The target is a CYTH domain-containing protein from Thermosporothrix, possibly one domain of a longer chain.

Target sequence: MIEVEYKGRLTPEMLNTVHYKLQTSSAPKTIQNTDIYYDTANWDLLRQAVFVRIRNQHVLEFKFNEHKDRSHIQSTEHTFFLADMNASWNNLFTSFLPDWQPASTIEEAIARNALSPLATIRNTRQIYTYQAMKISIDHVEELGDFLEIEIQCESTAELPLAHQRISSFLEDLPFQRLKVGYVELWLQKFNHKAYEVGHYQ

The site lies mostly on strands, where hydrophobic Ile31, Phe81 and Ile127 mix with charged Lys29, Arg55, Arg125 and Lys134. Helical Ala83 and Asp84 also contribute. The binder is a nanobody, numbered sequentially along its chain.

Starting nanobody: EVQLQASGGGLVQAGGSLRLSCAASRSISLFFEMGWYRQAPGKQRELVASIELSGIINYPDSVKGRFAISRDNAENTVYLQMNSLKPEDTAVYYCNTFTLDEREFWGQGTQVTVSS

Predicted complex (target, then binder):
């Protein structure tokens, strides 16, 4: 799956316009997310722009970019439900960490491979589904308020329409697209050394 | 991918009862929330009942005390028990889930018709 994602800071004025645009949608879902990002002590994943997180102790996600063309770069996401008892995530870890020691559970894998928390992001999220877009209004502890809009695509052929839909929704908003995620913003604020290791542009 | 299959609709006299079932293709422990919605002709779809992973249950006032949502984790199924049915409960009923990776899935509808 290819994720097309637009993220930007949210002002009170933008919030009013967003709510107006969404007034005919279903009521939002409100979710509390605690995301713990993991890396090695030497930040080996961050140095490759690979982000590994566990959300709410249930969902393991890998996020990285498989292409170098910045004009069309969208992140690749691989998602694993830890309750599925499917350890295929070992293959992705091996792809990025050559000395990876496979394990049957994520807790064992973290301990065996000396992974430790890189950042913890706490977010209160209101999610709307609107015209095939997932639209999130986020309050992120320590970072502020954000608007996120994403579309999942199965192929690169779908990307132009996905960008067009998101751009149309944003047309009358003073939206400034961020090029980084919440983890990078968190590192910028709370772990400058790790932030400097990453390649955010 | 999640597939939801709703069943149990039908024709019933006012005052009667029906039990709807929604069978999921994945473990329902992977769902943040499961719910039932209904849509009558010419009206907007509305929430009828929801149950969160935590066990929190929500009902609108129009059905509170008459309808009960429950789940069976071993069968990956969510149920809606509908009692004291009224003609205004006539609608197509849909089950819905919101997964832990924040994706929404809908089942096919099942028709409930309550005759006066």
């Amino acid at each position: 799956m290819i994720e097309v994602e637009y993220k930007g800071r949210l002002t009170p004025e933008m919030l009013n316009t967003v709510h107006y645009k969404l007034q005919t949608s279903s009521a939002p879902k409100t979710i509390q997310n605690t995301d713990i990002y993991y890396d090695t002590a030497n930040w080996d994943l961050l140095r490759q722009a690979v982000f590994v997180r566990i959300r709410n102790q249930h969902v393991l996600e890998f996020k990285f970019n498989e292409h170098k063309d910045r004009s069309h770069i969208q992140s690749t996401e691989h998602t694993f439900f830890l309750a599925d008892m499917n350890a295929s995530w070992n293959n992705l870890f091996t792809s990025f960490l050559p000395d990876w020691q496979p394990a049957s559970t994520i807790e064992e894998a973290i301990a065996r491979n000396a992974l430790s928390p890189l950042a913890t992001i706490r977010n209160t999220r209101q999610i709307y589904t609107y015209q095939a877009m997932k639209i999130s209004i986020d309050h992120v502890e320590e970072l502020g308020d954000f608007l996120e809009i994403e579309i999942q695509c199965e192929s690169t052929a779908e990307l132009p329409l996905a960008h067009q839909r998101i751009s149309s929704f944003l047309e009358d908003l003073p939206f400034q697209r961020l090029k980084v995620g919440y983890v990078e913003l968190w590192l910028q604020k709370f772990n400058h050394k790790a932030y400097e290791v990453g390649h955010y542009q | 991918e999640v597939q939801l299959q709703a069943s149990g609709g039908g024709l019933v006299q006012a005052g009667g009862s029906l039990r709807l079932s929604c069978a999921a293709s994945r473990s329902i422990s992977l769902f943040f929330e499961m719910g039932w919605y209904r849509q009558a002709p010419g009206k907007q779809r509305e929430l009828v009942a929801s149950i969160e992973l935590s066990g929190i249950i929500n009902y609108p006032d129009s059905v509170k005390g008459r309808f009960a949502i429950s789940r069976d984790n071993a069968e990956n199924t969510v149920y809606l028990q509908m009692n004291s049915l009224k003609p205004e409960d006539t609608a197509v009923y849909y089950c819905n889930t919101f997964t832990l990776d924040e994706r929404e899935f809908w089942g096919q509808g099942t028709q409930v018709t309550v005759s006066s």

Every structure and effect described here comes from computational prediction rather than measurement. Each step mutates the parent sequence, the best design so far, and is compared with it.

Problem: In CDR1, Arg26 packs against target Phe81 and pairs with Asp84, while Phe32 touches target Ile31. What follows from Arg26 to Tyr with Phe32 to Ile?

Solution: The variant is a poorer predicted binder, with no reliable placement. Losing the salt bridge may matter, but the two mutations cannot be separated.

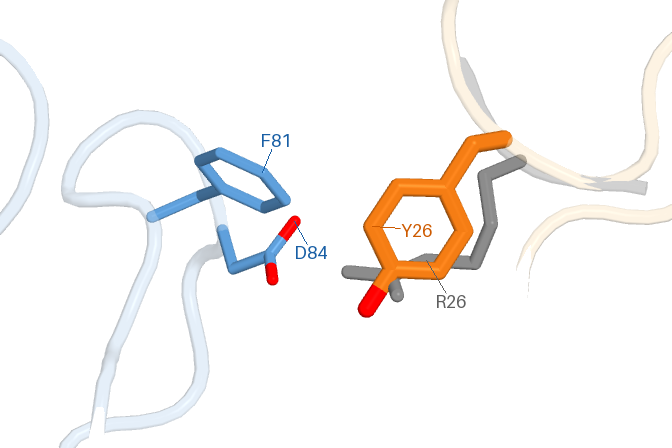
Arg26 to Tyr beside target Phe81 and Asp84, with the old side chain gray, the new one orange and target residues blue. In every panel, a dashed line is a polar contact in that particular model; some don't hold up in repeat predictions, and the text doesn't count them.

Problem: Phe32 rests on target Ile31, and CDR3's Asn96 grazes target Lys29. What about Phe32 to Glu with Asn96 to Asp?

Solution: Predicted binding is about the same, so the parent stays. Glu32 makes no consistent contact and Asp96 remains marginal, suggesting that a ring at 32 is dispensable here.

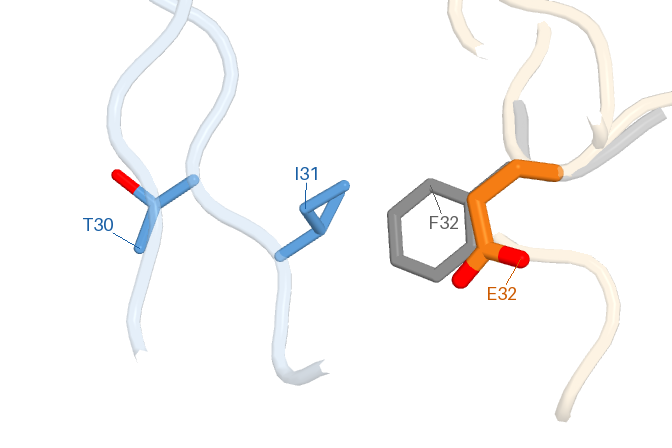
Phe32 to Glu near target Thr30 and Ile31.

Problem: CDR1's Leu30 meets target Phe81, and CDR3's Leu100 meets His58 and Phe81. How does Leu30 to Arg with Leu100 to Trp fare?

Solution: It is predicted to bind about equally well and is not kept. Arg30 contacts target Phe81 and pairs with Asp84, while Trp100 lies against Thr79 and Phe81. Binder Arg26 loses its salt bridge and Asp101 its Phe81 contact, so gains and losses may cancel.

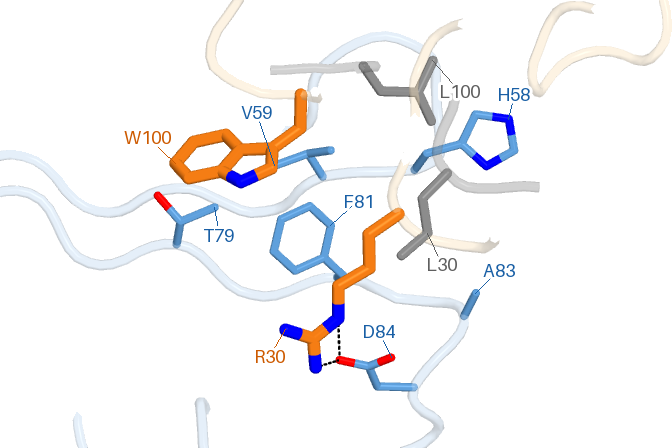
Leu100 to Trp and Leu30 to Arg near target His58, Thr79, Phe81 and Asp84.

Problem: CDR1's Ser29 skims target Ala83, and CDR3's Asp101 sits against target Phe81. What do Ser29 to Leu and Asp101 to Phe do?

Solution: They give a poorer predicted binder whose position is uncertain. Both add hydrophobic bulk, but no contacts are available to explain the decline.

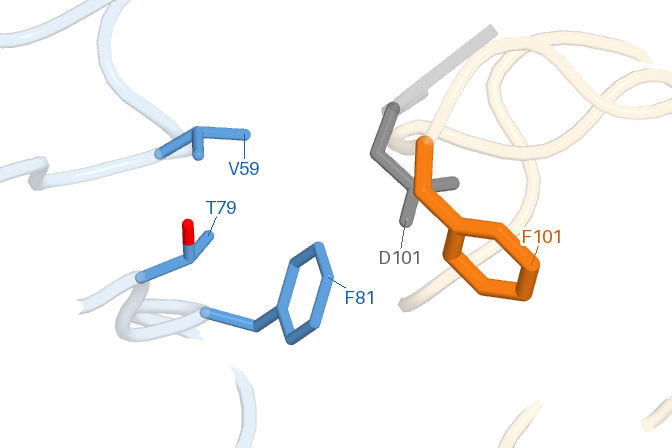
Asp101 to Phe near target Val59, Thr79 and Phe81.

Problem: CDR3's Glu102 forms salt bridges with target Arg55, Arg125 and Lys134, hydrogen-bonds to Asn33 and touches Ile31 and Ile127. What if Glu102 to Thr joins Ser29 to Phe, near target Ala83?

Solution: The variant is predicted to bind far worse and cannot be placed reliably. Short, neutral threonine cannot balance the basic cluster, a likely cause, although Phe29 may contribute.

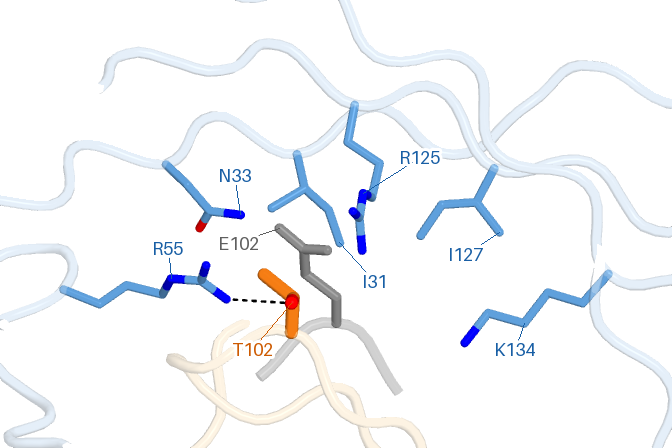
Glu102 to Thr among target Asn33, Arg55, Arg125 and Lys134.

Problem: Phe32 contacts target Ile31, and Asp101 contacts target Phe81. What comes of Phe32 to Met with Asp101 to Phe?

Solution: This is a far poorer predicted binder, without a dependable bound structure. Phe101 recurs in two setbacks and may suit this spot badly, though it is never tested alone.

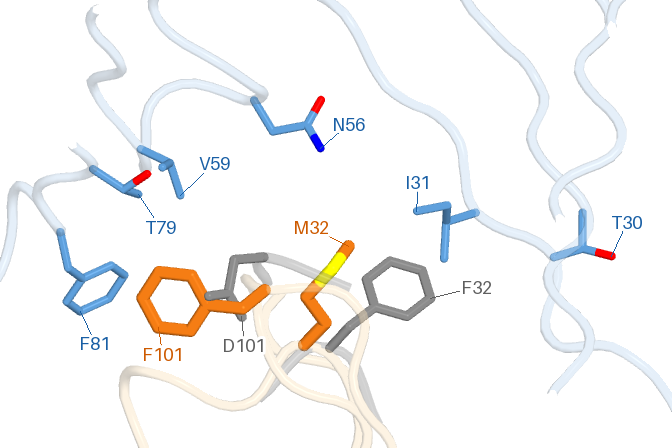
Asp101 to Phe and Phe32 to Met near target Ile31, Thr79 and Phe81.

Problem: Phe32 lies on target Ile31, and Leu100 on target His58 and Phe81. How do Phe32 to Tyr and Leu100 to Trp compare?

Solution: The pair is predicted to bind better and enters the parent sequence. Tyr32 retains Ile31, while Trp100 packs against target Asn56 and His58, hydrogen-bonding to the latter. Target Lys29 gains a hydrogen bond from binder Asn96 and a salt bridge from Glu104. The indole's breadth and polar NH plausibly help, although Trp100 brought no net gain alongside Arg30.

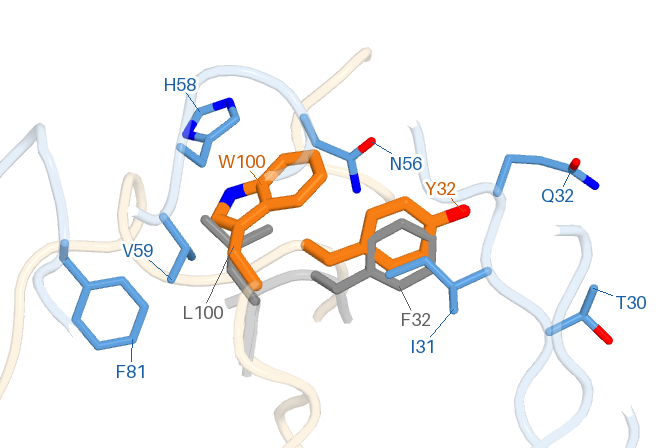
Leu100 to Trp and Phe32 to Tyr near target Ile31, Asn56, His58 and Phe81.

Problem: Trp100 now contacts target Asn56 and His58. What does Trp100 to Asn do alone?

Solution: A far poorer predicted binder results, with no trustworthy placement. Asparagine can hydrogen-bond but lacks the nonpolar surface of leucine or tryptophan, so packing is probably what this position needs.

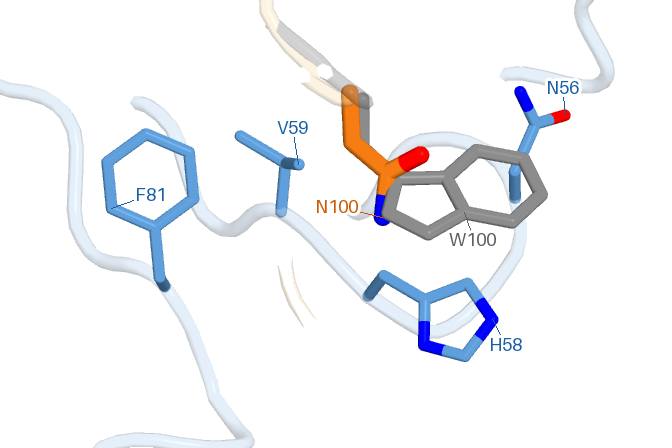
Trp100 to Asn near target Asn56, His58, Val59 and Phe81.

Problem: Tyr32 touches target Ile31, and Glu102 pairs with target Arg55, Arg125 and Lys134. What about Tyr32 to Trp with Glu102 to Leu?

Solution: The design is predicted to bind far worse, and its docking is uncertain. Leucine offers packing but no negative charge, again implicating the salt bridges, though the bulkier Trp32 could share responsibility.

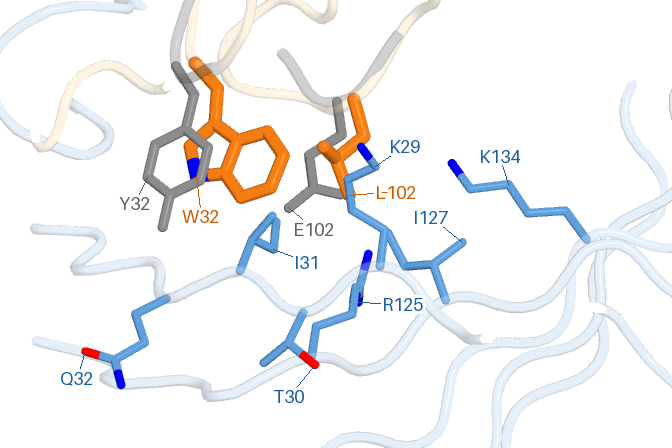
Glu102 to Leu and Tyr32 to Trp near target Ile31, Arg125, Ile127 and Lys134.

Problem: Ser29 grazes target His58 and Ala83, and CDR2's Leu53 grazes His58. What follows from Ser29 to Tyr with Leu53 to Phe?

Solution: This is a better predicted binder, and both mutations are carried forward. Tyr29 remains marginal, Phe53 packs against His58, and binder Glu104 adds packing with target Lys29. Contact between the Phe53 and His58 rings may help, but neither mutation is isolated.

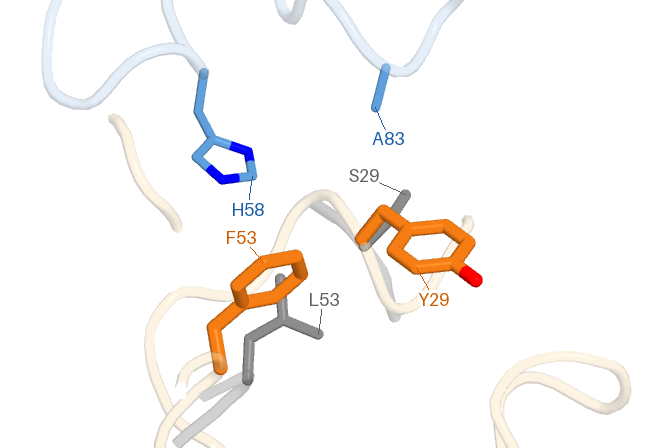
Ser29 to Tyr and Leu53 to Phe near target His58 and Ala83.

Problem: Tyr32 meets target Ile31, and Glu102 engages the target's basic cluster. How does Tyr32 to Phe with Glu102 to Arg fare?

Solution: It is predicted to bind far worse, with no convincing docked arrangement. Arginine would put positive charge beside three positive side chains, making repulsion a likely reason.

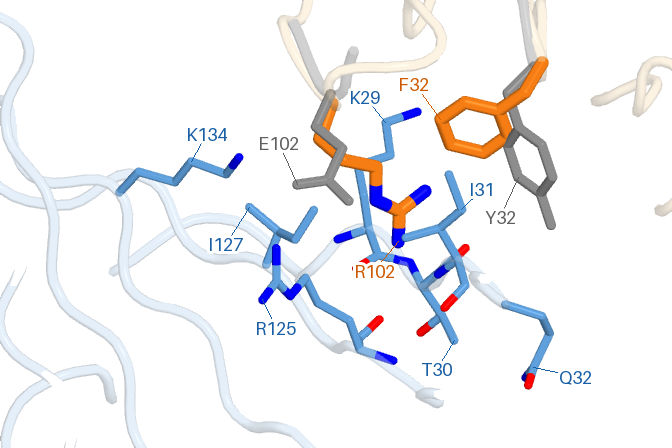
Glu102 to Arg and Tyr32 to Phe, overlaid on the parent's pose near target Ile31, Arg125 and Lys134.

Problem: Leu30 rests on target Phe81, and Tyr32 on target Ile31. What do Leu30 to Pro and Tyr32 to Asn do?

Solution: They make a far poorer predicted binder. Pro30 keeps Phe81, but Asn32 hardly reaches Ile31. Binder Arg26, Asn96 and Thr99 lose contacts with target Asp84, Lys29 and Phe81, respectively. Proline's rigid backbone may reshape CDR1, though Asn32 could also matter.

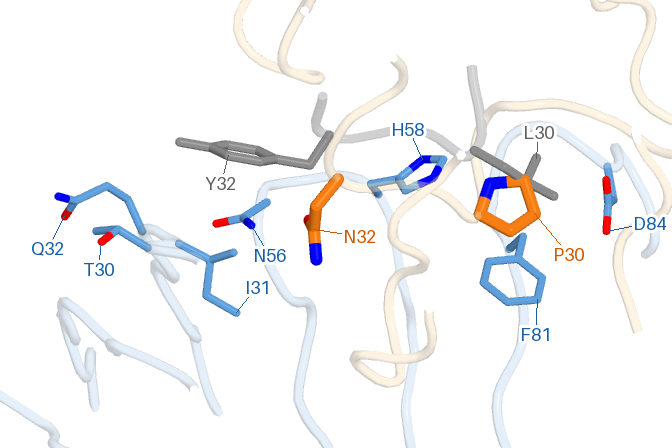
Leu30 to Pro and Tyr32 to Asn near target Ile31, Phe81 and Asp84.

Problem: Tyr32 packs against target Ile31, while CDR3's Arg103 brushes target Phe81. What comes of Tyr32 to Gly with Arg103 to Glu?

Solution: The variant is predicted to bind far worse and lacks a reliable placement. Glycine may loosen CDR1, or the charge reversal may disturb CDR3.

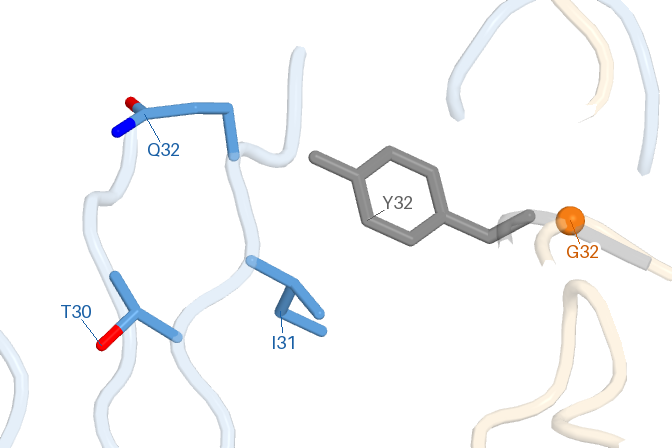
Tyr32 to Gly near target Thr30, Ile31 and Gln32.

Problem: With Tyr32 against target Ile31, what does Tyr32 to Phe do alone?

Solution: Predicted binding is essentially unchanged, and Tyr32 stays. Phe32 keeps Ile31, although binder Glu102 loses its Ile31 contact and Glu104 leaves target Lys29. The hydroxyl seems optional, which points to Arg102 as the cause of that pair's earlier decline.

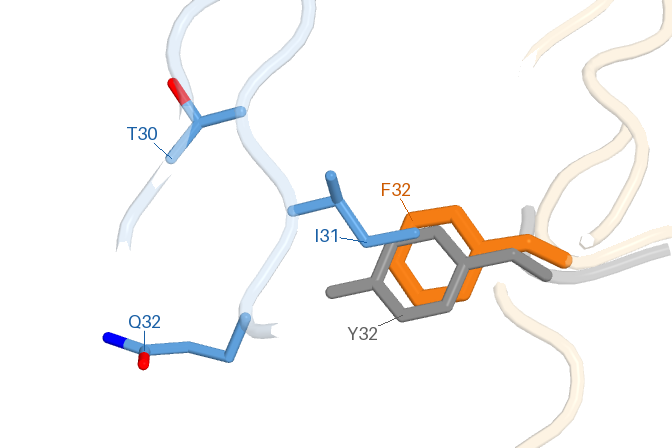
Tyr32 to Phe near target Thr30, Ile31 and Gln32.

Problem: Asp101 sits against target Phe81. What does Asp101 to Lys do?

Solution: It yields a better predicted binder and is kept. Lys101 hydrogen-bonds to target Thr79, while binder Tyr29 now packs against Phe81 and Ala83 and hydrogen-bonds to Asp84. Binder Arg26 loses its salt bridge, and Tyr37 and Asn96 lose hydrogen bonds to target Lys29. Lysine's reach and donor group may permit a more favorable seating.

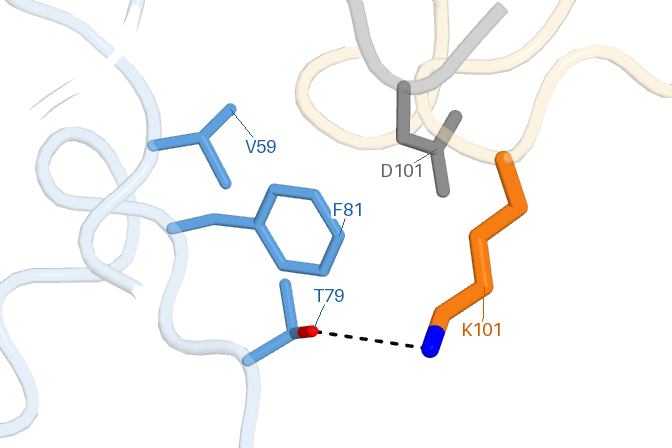
Asp101 to Lys near target Val59, Thr79 and Phe81.

The best design overall carries Tyr29, Tyr32, Phe53, Trp100 and Lys101. It is predicted to bind far better than the start, with a confidently modelled interface.

Final nanobody: EVQLQASGGGLVQAGGSLRLSCAASRSIYLFYEMGWYRQAPGKQRELVASIEFSGIINYPDSVKGRFAISRDNAENTVYLQMNSLKPEDTAVYYCNTFTWKEREFWGQGTQVTVSS

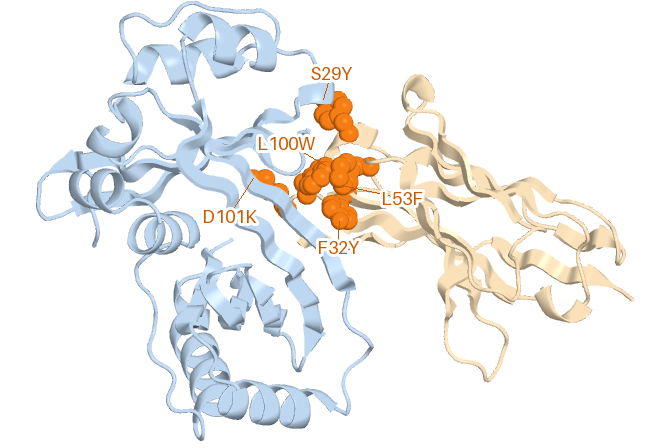
The final complex, with the target pale blue, the binder pale orange and side chains that differ from the start as orange spheres.

The predictions favor glutamate at binder position 102, facing target Arg125 and Lys134, and a large nonpolar side chain at 100, where tryptophan covers target Arg55, Asn56, His58, Val59 and Phe81. They also favor lysine at 101, reaching target Thr79. Phe53 beside target His58 and Tyr29 beside Asp84 are supported as a pair. At 32, tyrosine and phenylalanine serve similarly against target Ile31. Binder Leu30 on Phe81, Glu33 paired with Lys29, and Phe98 on Lys29, Ile31 and Ile127 complete the modelled interface, although the last two are never varied.

The predictions argue against asparagine at 100 and against removing or reversing the charge at 102. Phe101, Pro30 with Asn32, and Gly32 with Glu103 also look unfavorable, though that evidence comes only from paired mutations.